# Refining a nanobody against Sm D2

The starting design was a 118-residue nanobody modelled against the strands and a neighbouring helix of small nuclear ribonucleoprotein Sm D2.

Target sequence: MSDPKIQELLTKPRSDLTEYEIAQLEEHEFSAGPLSILQTAVRSHIQVLISIRNNRKLLARVKAFDRHCNMVLENVKEMWTETPRLANGKKGRPVNKDRFISKMFLRGDSVILVLLS

Starting design: QVQLVESGGGLVQAGGSLRLSCAASGSTSRIGVIGWYRQAPGKERELVAAIFFSDDSTYYADSVKGRFTISRDNAKNTVYLQMNSLKPEDTAVYYCAAVLPDSYDYYWGQGTQVTVSS

In silico complex, binder last:
């Protein structure tokens, strides 16, 4: 570990930490941990491609996020595929659909995967 | 840990085609998505296409829709990028990346050069 202050903070109960110290731990978590993809997206203004459990994909700018991957997203292109039923009961060709959502909140428990776009 | 090896790059004239391969090895059972990225000189790396392993759904960047097709071989741990109607602006180093769900671990290949001459 290259930051002894962070190591010291990790040894303390959260109730013993100041608001500033909590902010330092969160900055470390977002910079060095598994959430680094989202931090990169916010800081570098890179869109993300998000796979969510309802078989939809979101291409969006991340305005804000938290440690649970809850997100405020902007300029969202929501994409999905529909397979229509023909009059004879057989499946038709899959059709790609999309729609624009100017701003939305996404619960982290809906997120399967995030890619930088 | 996952290792990725790209192949299939080369020099091709505008309008031509190439097929890139991304061979995955190691602990491949947890891969959730493989994506193809490209980086042209002086530009940021960008996602070009992705295939999601749960349902084989795909994503394409607008700049390549209708020209590129991502697919995977059911019997192999290999993902392909078929690139048709190539343009000089497609010139870049192409990388494949594998992402594991919930951990957000990225594994990158070393890249393969694609050069499209006019």
């Amino acid at each position: 570990m290259s930051d002894p202050k962070i190591q010291e903070l990790l040894t303390k109960p959260r109730s013993d930490l100041t608001e500033y110290e909590i902010a330092q731990l969160e900055e470390h978590e977002f910079s060095a941990g598994p959430l680094s993809i989202l931090q990169t997206a916010v800081r570098s203004h890179i869109q993300v491609l998000i796979s969510i459990r309802n078989n939809r994909k979101l291409l969006a700018r991340v305005k804000a996020f938290d440690r649970h991957c809850n997100m405020v997203l902007e300029n969202v292109k929501e994409m999905w595929t529909e397979t229509p039923r023909l009059a004879n009961g057989k499946k038709g060709r899959p059709v790609n659909k999309d729609r624009f959502i100017s701003k939305m909140f996404l619960r982290g428990d809906s997120v399967i995967l995030v890619l930088l776009s | 840990q996952v290792q990725l090896v790209e192949s299939g790059g080369g020099l091709v004239q505008a309008g031509g085609s190439l097929r890139l391969s991304c061979a995955a090895s190691g602990s491949t059972s947890r891969i959730g998505v493989i994506g193809w990225y490209r980086q042209a000189p002086g530009k940021e790396r960008e996602l070009v296409a992705a295939i999601f392993f749960s349902d084989d759904s795909t994503y394409y960047a607008d700049s390549v829709k209708g020209r590129f097709t991502i697919s995977r071989d059911n019997a192999k741990n290999t993902v392909y990028l078929q690139m048709n109607s190539l343009k000089p602006e497609d010139t870049a180093v192409y990388y494949c990346a594998a992402v594991l769900p919930d951990s957000y671990d990225y594994y990158w290949g070393q890249g393969t050069q694609v050069t499209v001459s006019s």

All structures and binding outcomes here were computed rather than measured. Numbering runs sequentially along each chain, without an antibody scheme.

The binder's Val33 (CDR1), Phe52 (CDR2), Val99 and Pro101 (both CDR3) gathered around target Leu113. In CDR2, Tyr59 rested on target Leu49 and Met79, while Ser57 hydrogen-bonded to target Lys57. Framework Tyr37 and CDR3 Tyr106 both hydrogen-bonded to the backbone of target Leu116.

Each trial was compared with the reference, the best design up to that point.

## Trial 1

The predicted outcome for serine 57 to glycine with tyrosine 59 to arginine was a large loss. No reliable pose emerged. Placing a charge beside the target's hydrophobic Leu49 and Met79 may have contributed.

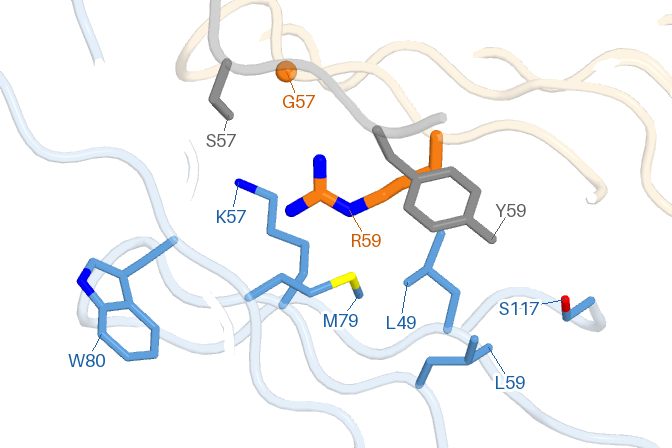
Tyrosine 59 to arginine and serine 57 to glycine near target Leu49, Lys57 and Met79, with old side chains gray, new ones orange and target residues blue. Only one of the repeated predictions is pictured each time, with dashes for its possible hydrogen bonds; the text counts only contacts that most of the models share.

## Trial 2

Tyrosine 59 to alanine with serine 103 to glutamate gave a large drop in predicted affinity. Binder Tyr59 had covered hydrophobic surface, whereas CDR3 Ser103 had only grazed target Pro34. The variant could not be placed confidently, leaving the cause unresolved.

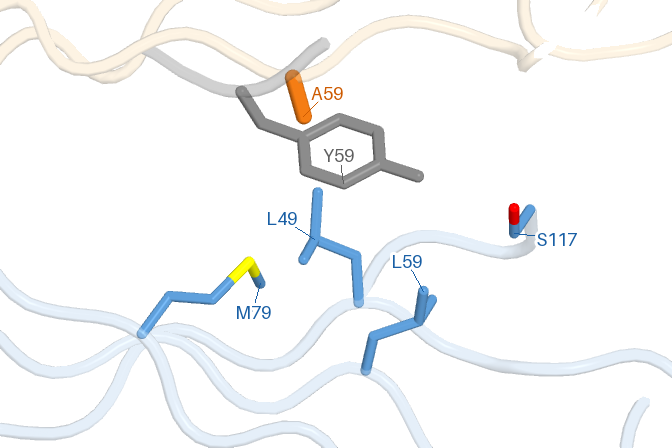
Tyrosine 59 to alanine near target Leu49 and Met79.

## Trial 3

Under phenylalanine 52 to proline and tyrosine 104 to phenylalanine, the modelled interface became far weaker, with no dependable pose. Binder Phe52 had spanned target Leu49, Ser51, Lys57 and Leu113, so its removal probably mattered more than losing a hydroxyl from the lightly engaged CDR3 Tyr104.

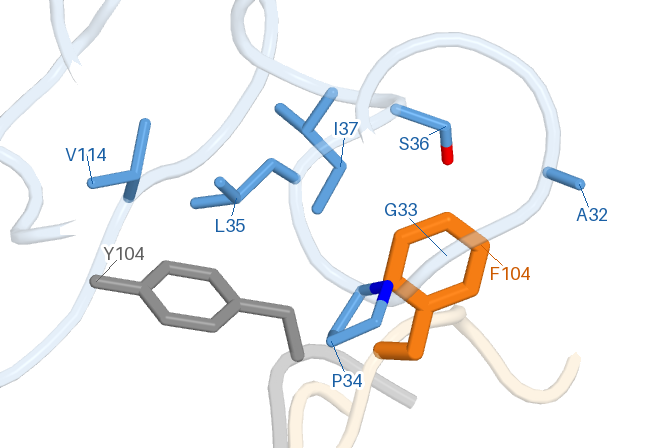
Tyrosine 104 to phenylalanine, overlaid on the reference pose, near target Pro34 and Ile37.

## Trial 4

Leucine 100 to glutamine with tyrosine 106 to lysine yielded a binder predicted to grip less firmly. Neither new CDR3 residue held a lasting contact. Gone were the tyrosine's packing against target Ile37, its backbone bond to target Leu116, and the leucine's faint touch on target Leu113.

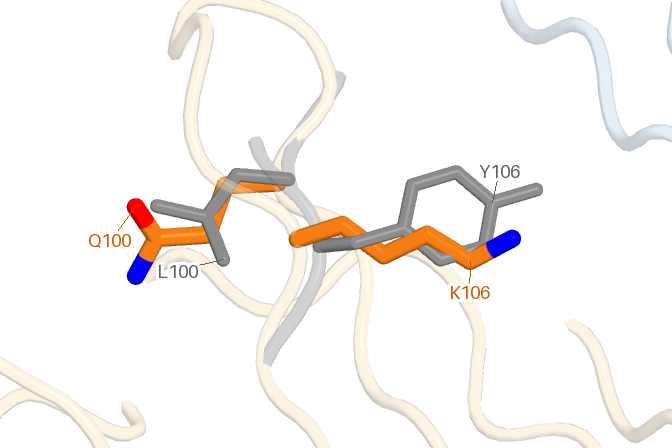
Tyrosine 106 to lysine and leucine 100 to glutamine, with the reference overlaid on the new pose.

## Trial 5

Here tyrosine 59 to valine with serine 103 to leucine sharply lowered predicted binding. Valine kept target Leu49 but lost Met79, while leucine, despite its bulk, still only brushed target Pro34. Either mutation could have been responsible.

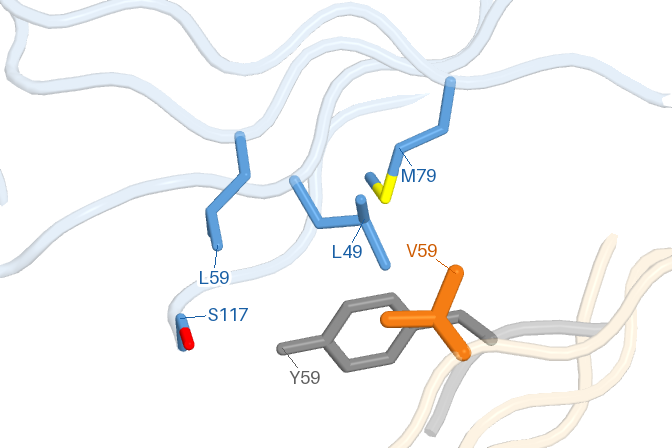
Tyrosine 59 to valine near target Leu49 and Met79.

## Trial 6

The computed outcome for valine 33 to alanine with proline 101 to tyrosine was a gain, and this variant became the reference. Both old residues had pressed against target Leu113, which their replacements touched only lightly. Binder Phe52, however, now reached target Leu115, perhaps because the smaller alanine left room.

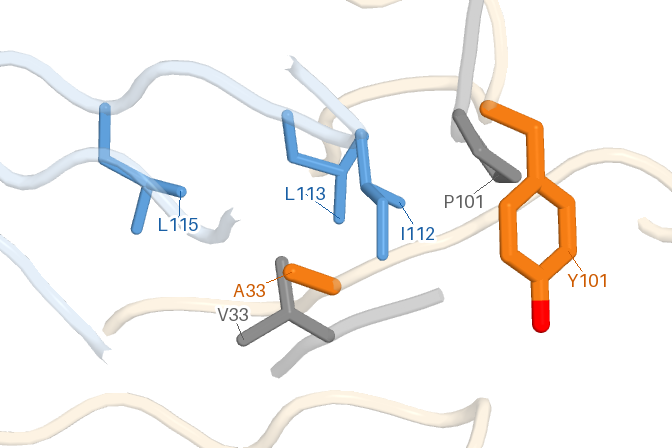
Valine 33 to alanine and proline 101 to tyrosine near target Ile112, Leu113 and Leu115.

## Trial 7

Serine 103 to threonine with tyrosine 104 to tryptophan brought a gain in predicted affinity, and both were carried forward. The tyrosine had rested on target Pro34. Tryptophan added target Leu38, Cys69, Val111, Leu113 and Val114, plus a hydrogen bond to the Ile112 backbone.

Threonine hardly touched the target, so the larger ring filling a hydrophobic pocket was the likelier cause. Elsewhere, binder Asp55 gained a salt bridge to target Lys57.

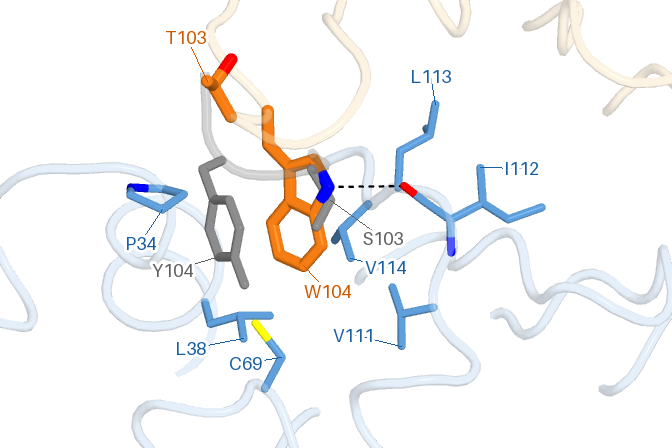
Tyrosine 104 to tryptophan and serine 103 to threonine near target Pro34, Leu38, Cys69 and Val114.

## Trial 8

Under aspartate 55 to glutamate and threonine 103 to methionine, the predicted interface became weaker. The CDR2 glutamate preserved the salt bridge to target Lys57, and methionine lay more fully against target Pro34 than threonine had. These contacts did not explain the loss.

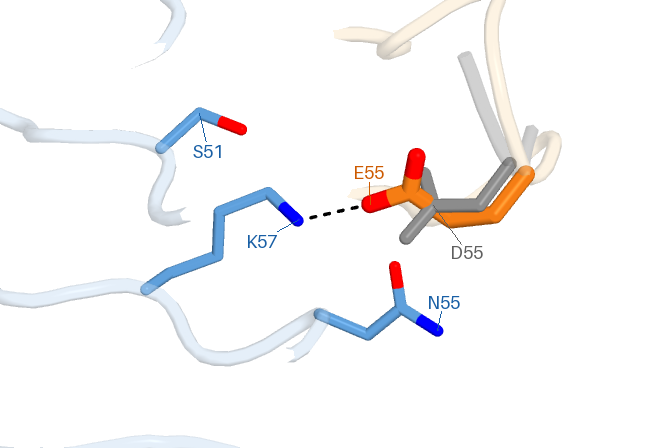
Aspartate 55 to glutamate near target Ser51, Asn55 and Lys57.

## Trial 9

Serine 57 to glycine with tyrosine 106 to glutamine yielded a binder expected to grip more firmly, and it became the reference. Glycine gave up the hydrogen bond to target Lys57. Glutamine merely skimmed target Leu115 and Leu116, without the tyrosine's packing or backbone bond.

The benefit may have come from a small resettling of the binder, whose Asp55 now met target Asn55 while framework Asp62 formed a salt bridge with target Lys77.

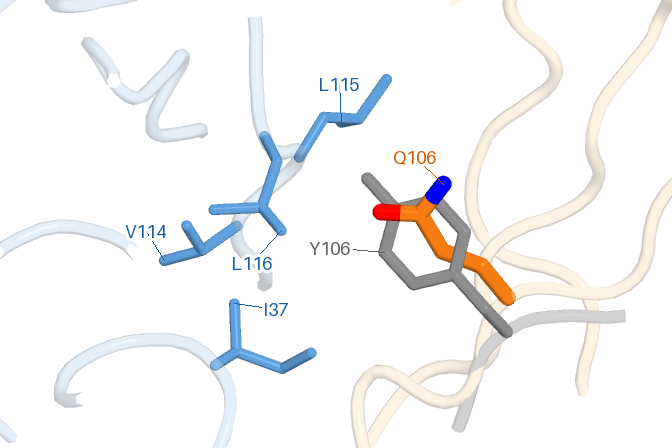
Tyrosine 106 to glutamine near target Ile37, Leu115 and Leu116.

## Trial 10

Here alanine 33 to isoleucine with tyrosine 59 to methionine greatly lowered modelled binding. Both positions kept their partners, with isoleucine adding target Leu115 and methionine adding target Leu59. Yet binder Phe52 lost target Leu113 and Leu115, suggesting that isoleucine had crowded out the ring.

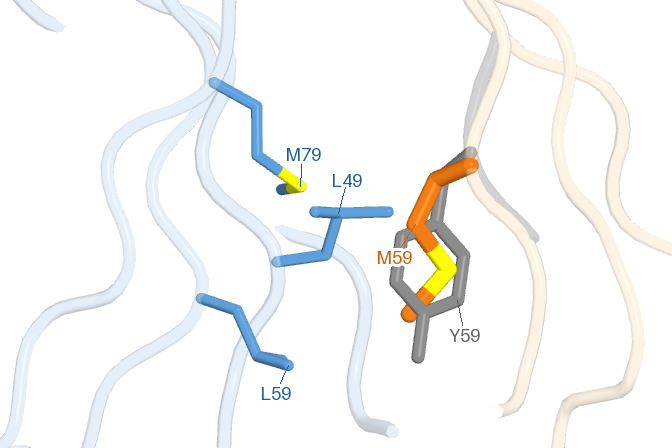
Tyrosine 59 to methionine near target Leu49, Leu59 and Met79.

## Trial 11

The predicted result of alanine 33 to leucine with tyrosine 59 to asparagine was a heavy loss. No trustworthy pose remained. Extra bulk over target Leu113 and a polar amide beside target Leu49 and Met79 were both plausible causes.

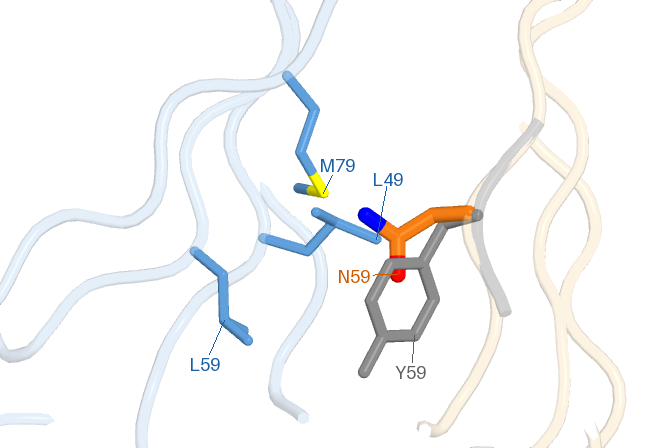
Tyrosine 59 to asparagine, overlaid on the reference pose, near target Leu49 and Met79.

## Trial 12

Aspartate 55 to serine with leucine 100 to isoleucine led to a steep fall in predicted affinity. The binder sat differently, with serine hydrogen-bonding to target Asp66 and Asn70 and isoleucine making no stable contact. Since the leucine had scarcely touched the target, the lost salt bridge to target Lys57 seemed the likelier cause.

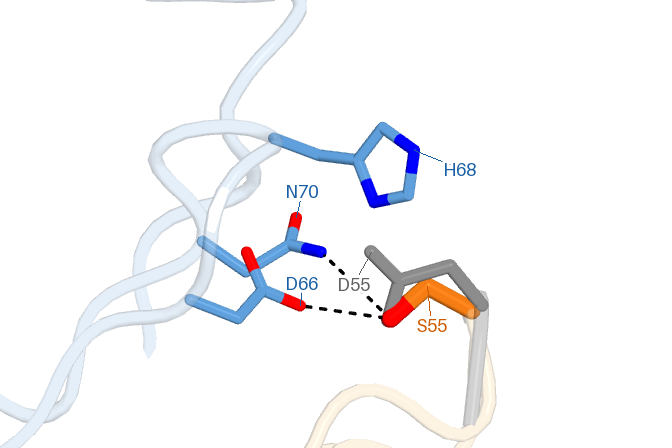
Aspartate 55 to serine near target Asp66, His68 and Asn70, with the reference overlaid on the new pose.

## Trial 13

Under tyrosine 59 to alanine and tryptophan 104 to aspartate, the computed interface became much weaker. Alanine still contacted target Leu49 and Met79. Aspartate stayed against target Pro34 and Ile37 and hydrogen-bonded to Ser36, but left the rest of the pocket empty. A short, charged side chain probably could not replace the buried ring. Binder Ala33 and Tyr101 also lost their hold on target Leu113.

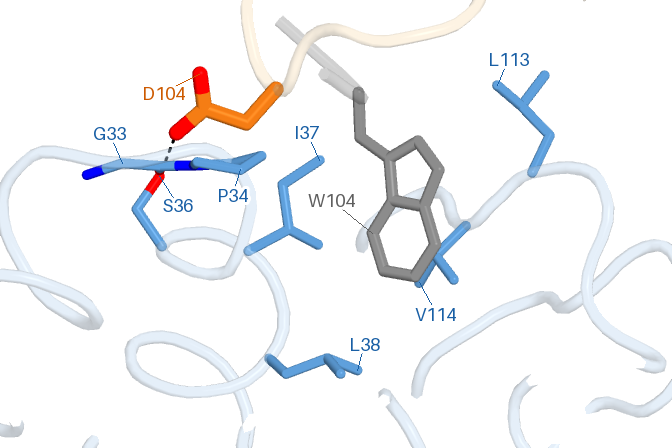
Tryptophan 104 to aspartate near target Pro34, Ser36, Ile37 and Leu38.

## Trial 14

Tyrosine 59 to valine with threonine 103 to serine yielded a binder predicted to grip about as firmly, so the reference stood. Valine retained target Leu49 and Met79 and added Lys57, while serine stayed at the edge near target Pro34. Valine was thus tolerated here, suggesting that the loss in trial 5 reflected binder Leu103 or the earlier sequence background.

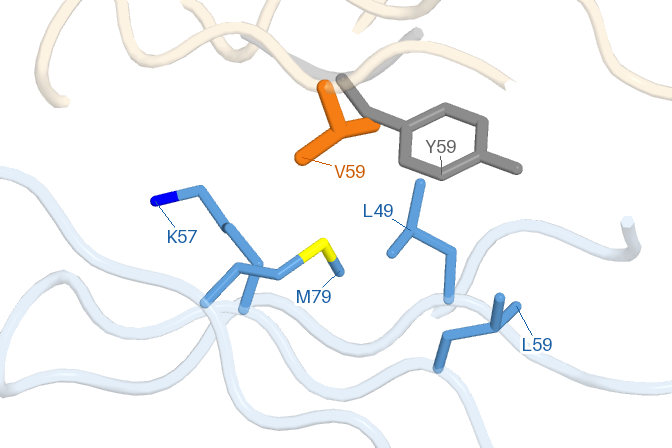
Tyrosine 59 to valine near target Leu49, Lys57 and Met79.

## Trial 15

Here aspartate 102 to glutamate with glutamine 106 to tyrosine kept predicted binding roughly steady, and neither was adopted. Either acid in CDR3 only grazed target Pro34. Tyrosine recovered its contact with target Ile37 and its bond to the Leu116 backbone, which apparently added little in this setting.

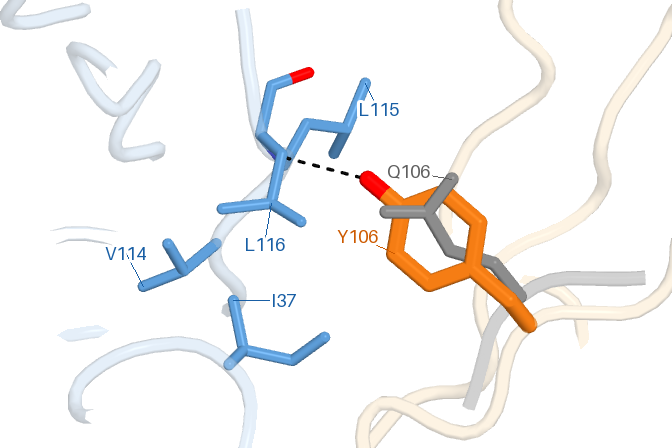
Glutamine 106 to tyrosine near target Ile37 and Leu116.

## Trial 16

The modelled outcome for tyrosine 59 to tryptophan with leucine 100 to valine was a wash, leaving the reference unchanged. Tryptophan covered target Leu49 and Met79 as tyrosine had, and valine made no persistent contact. Binder Leu47 and Trp104 regained hydrogen bonds to the target backbone, possibly offset by binder Asp62 losing its salt bridge.

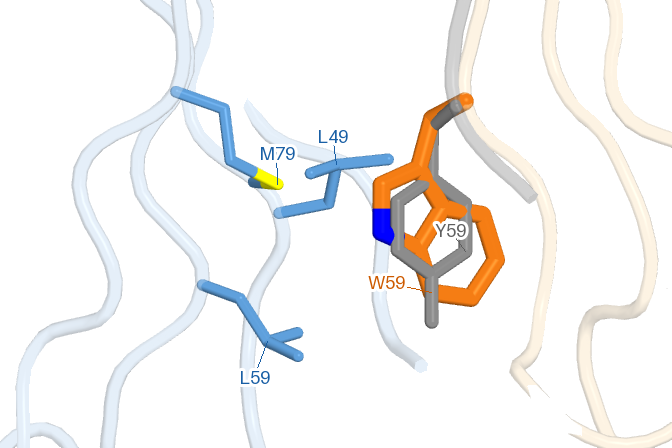
Tyrosine 59 to tryptophan near target Leu49 and Met79.

## Trial 17

Phenylalanine 52 to alanine with tyrosine 101 to histidine produced a large loss of predicted affinity. Alanine no longer reached target Leu49, Leu113 or Leu115. Histidine only brushed target Ile112, where tyrosine had covered both Ile112 and Leu113. Both mutations removed hydrophobic packing, and both may have contributed.

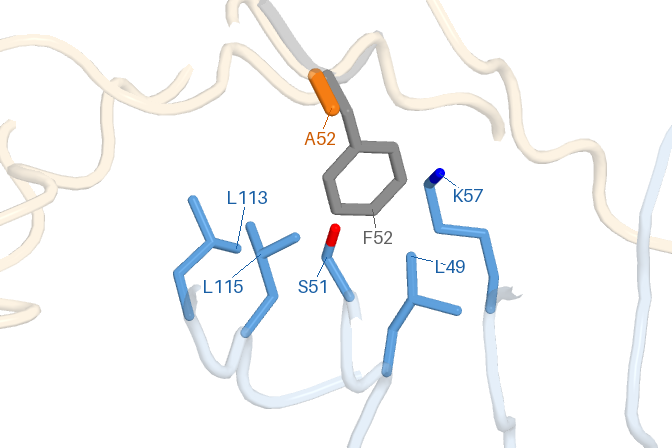
Phenylalanine 52 to alanine near target Leu49, Lys57, Leu113 and Leu115.

## The final design

The best design came from trial 9 and was predicted, with a confident interface, to bind far better than the start. Its new residues were Ala33, Gly57, Tyr101, Thr103, Trp104 and Gln106.

Final sequence: QVQLVESGGGLVQAGGSLRLSCAASGSTSRIGAIGWYRQAPGKERELVAAIFFSDDGTYYADSVKGRFTISRDNAKNTVYLQMNSLKPEDTAVYYCAAVLYDTWDQYWGQGTQVTVSS

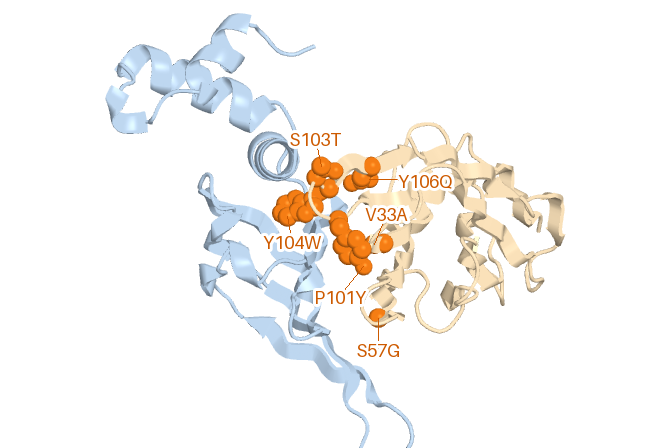
The final complex, with the target pale blue, the binder pale orange and side chains that differ from the start as orange spheres.

## What Sm D2 wants from a binder

Because mutations came in pairs, preferences at single positions remain inferences. The predictions favored two aromatic anchors on the binder: Phe52 across target Leu49, Leu113 and Leu115, and Trp104 in the pocket lined by target Pro34, Leu38, Cys69 and Val114. The binder's small Ala33, with Val99 and Tyr101, completed the cover over target Leu113.

Around this core, they favored binder Asp55 opposite target Lys57, and a hydrophobic residue at binder position 59, where tyrosine, valine and tryptophan all served in later designs. Binder position 103 did best with serine or threonine, and 106 accepted glutamine or tyrosine. Framework Tyr37, Leu47 and Asp62 supplied supporting contacts.

The predictions argued against removing either aromatic anchor, putting leucine or isoleucine at binder position 33, placing long side chains at 103, using arginine or asparagine at 59, or dropping the charge at 55.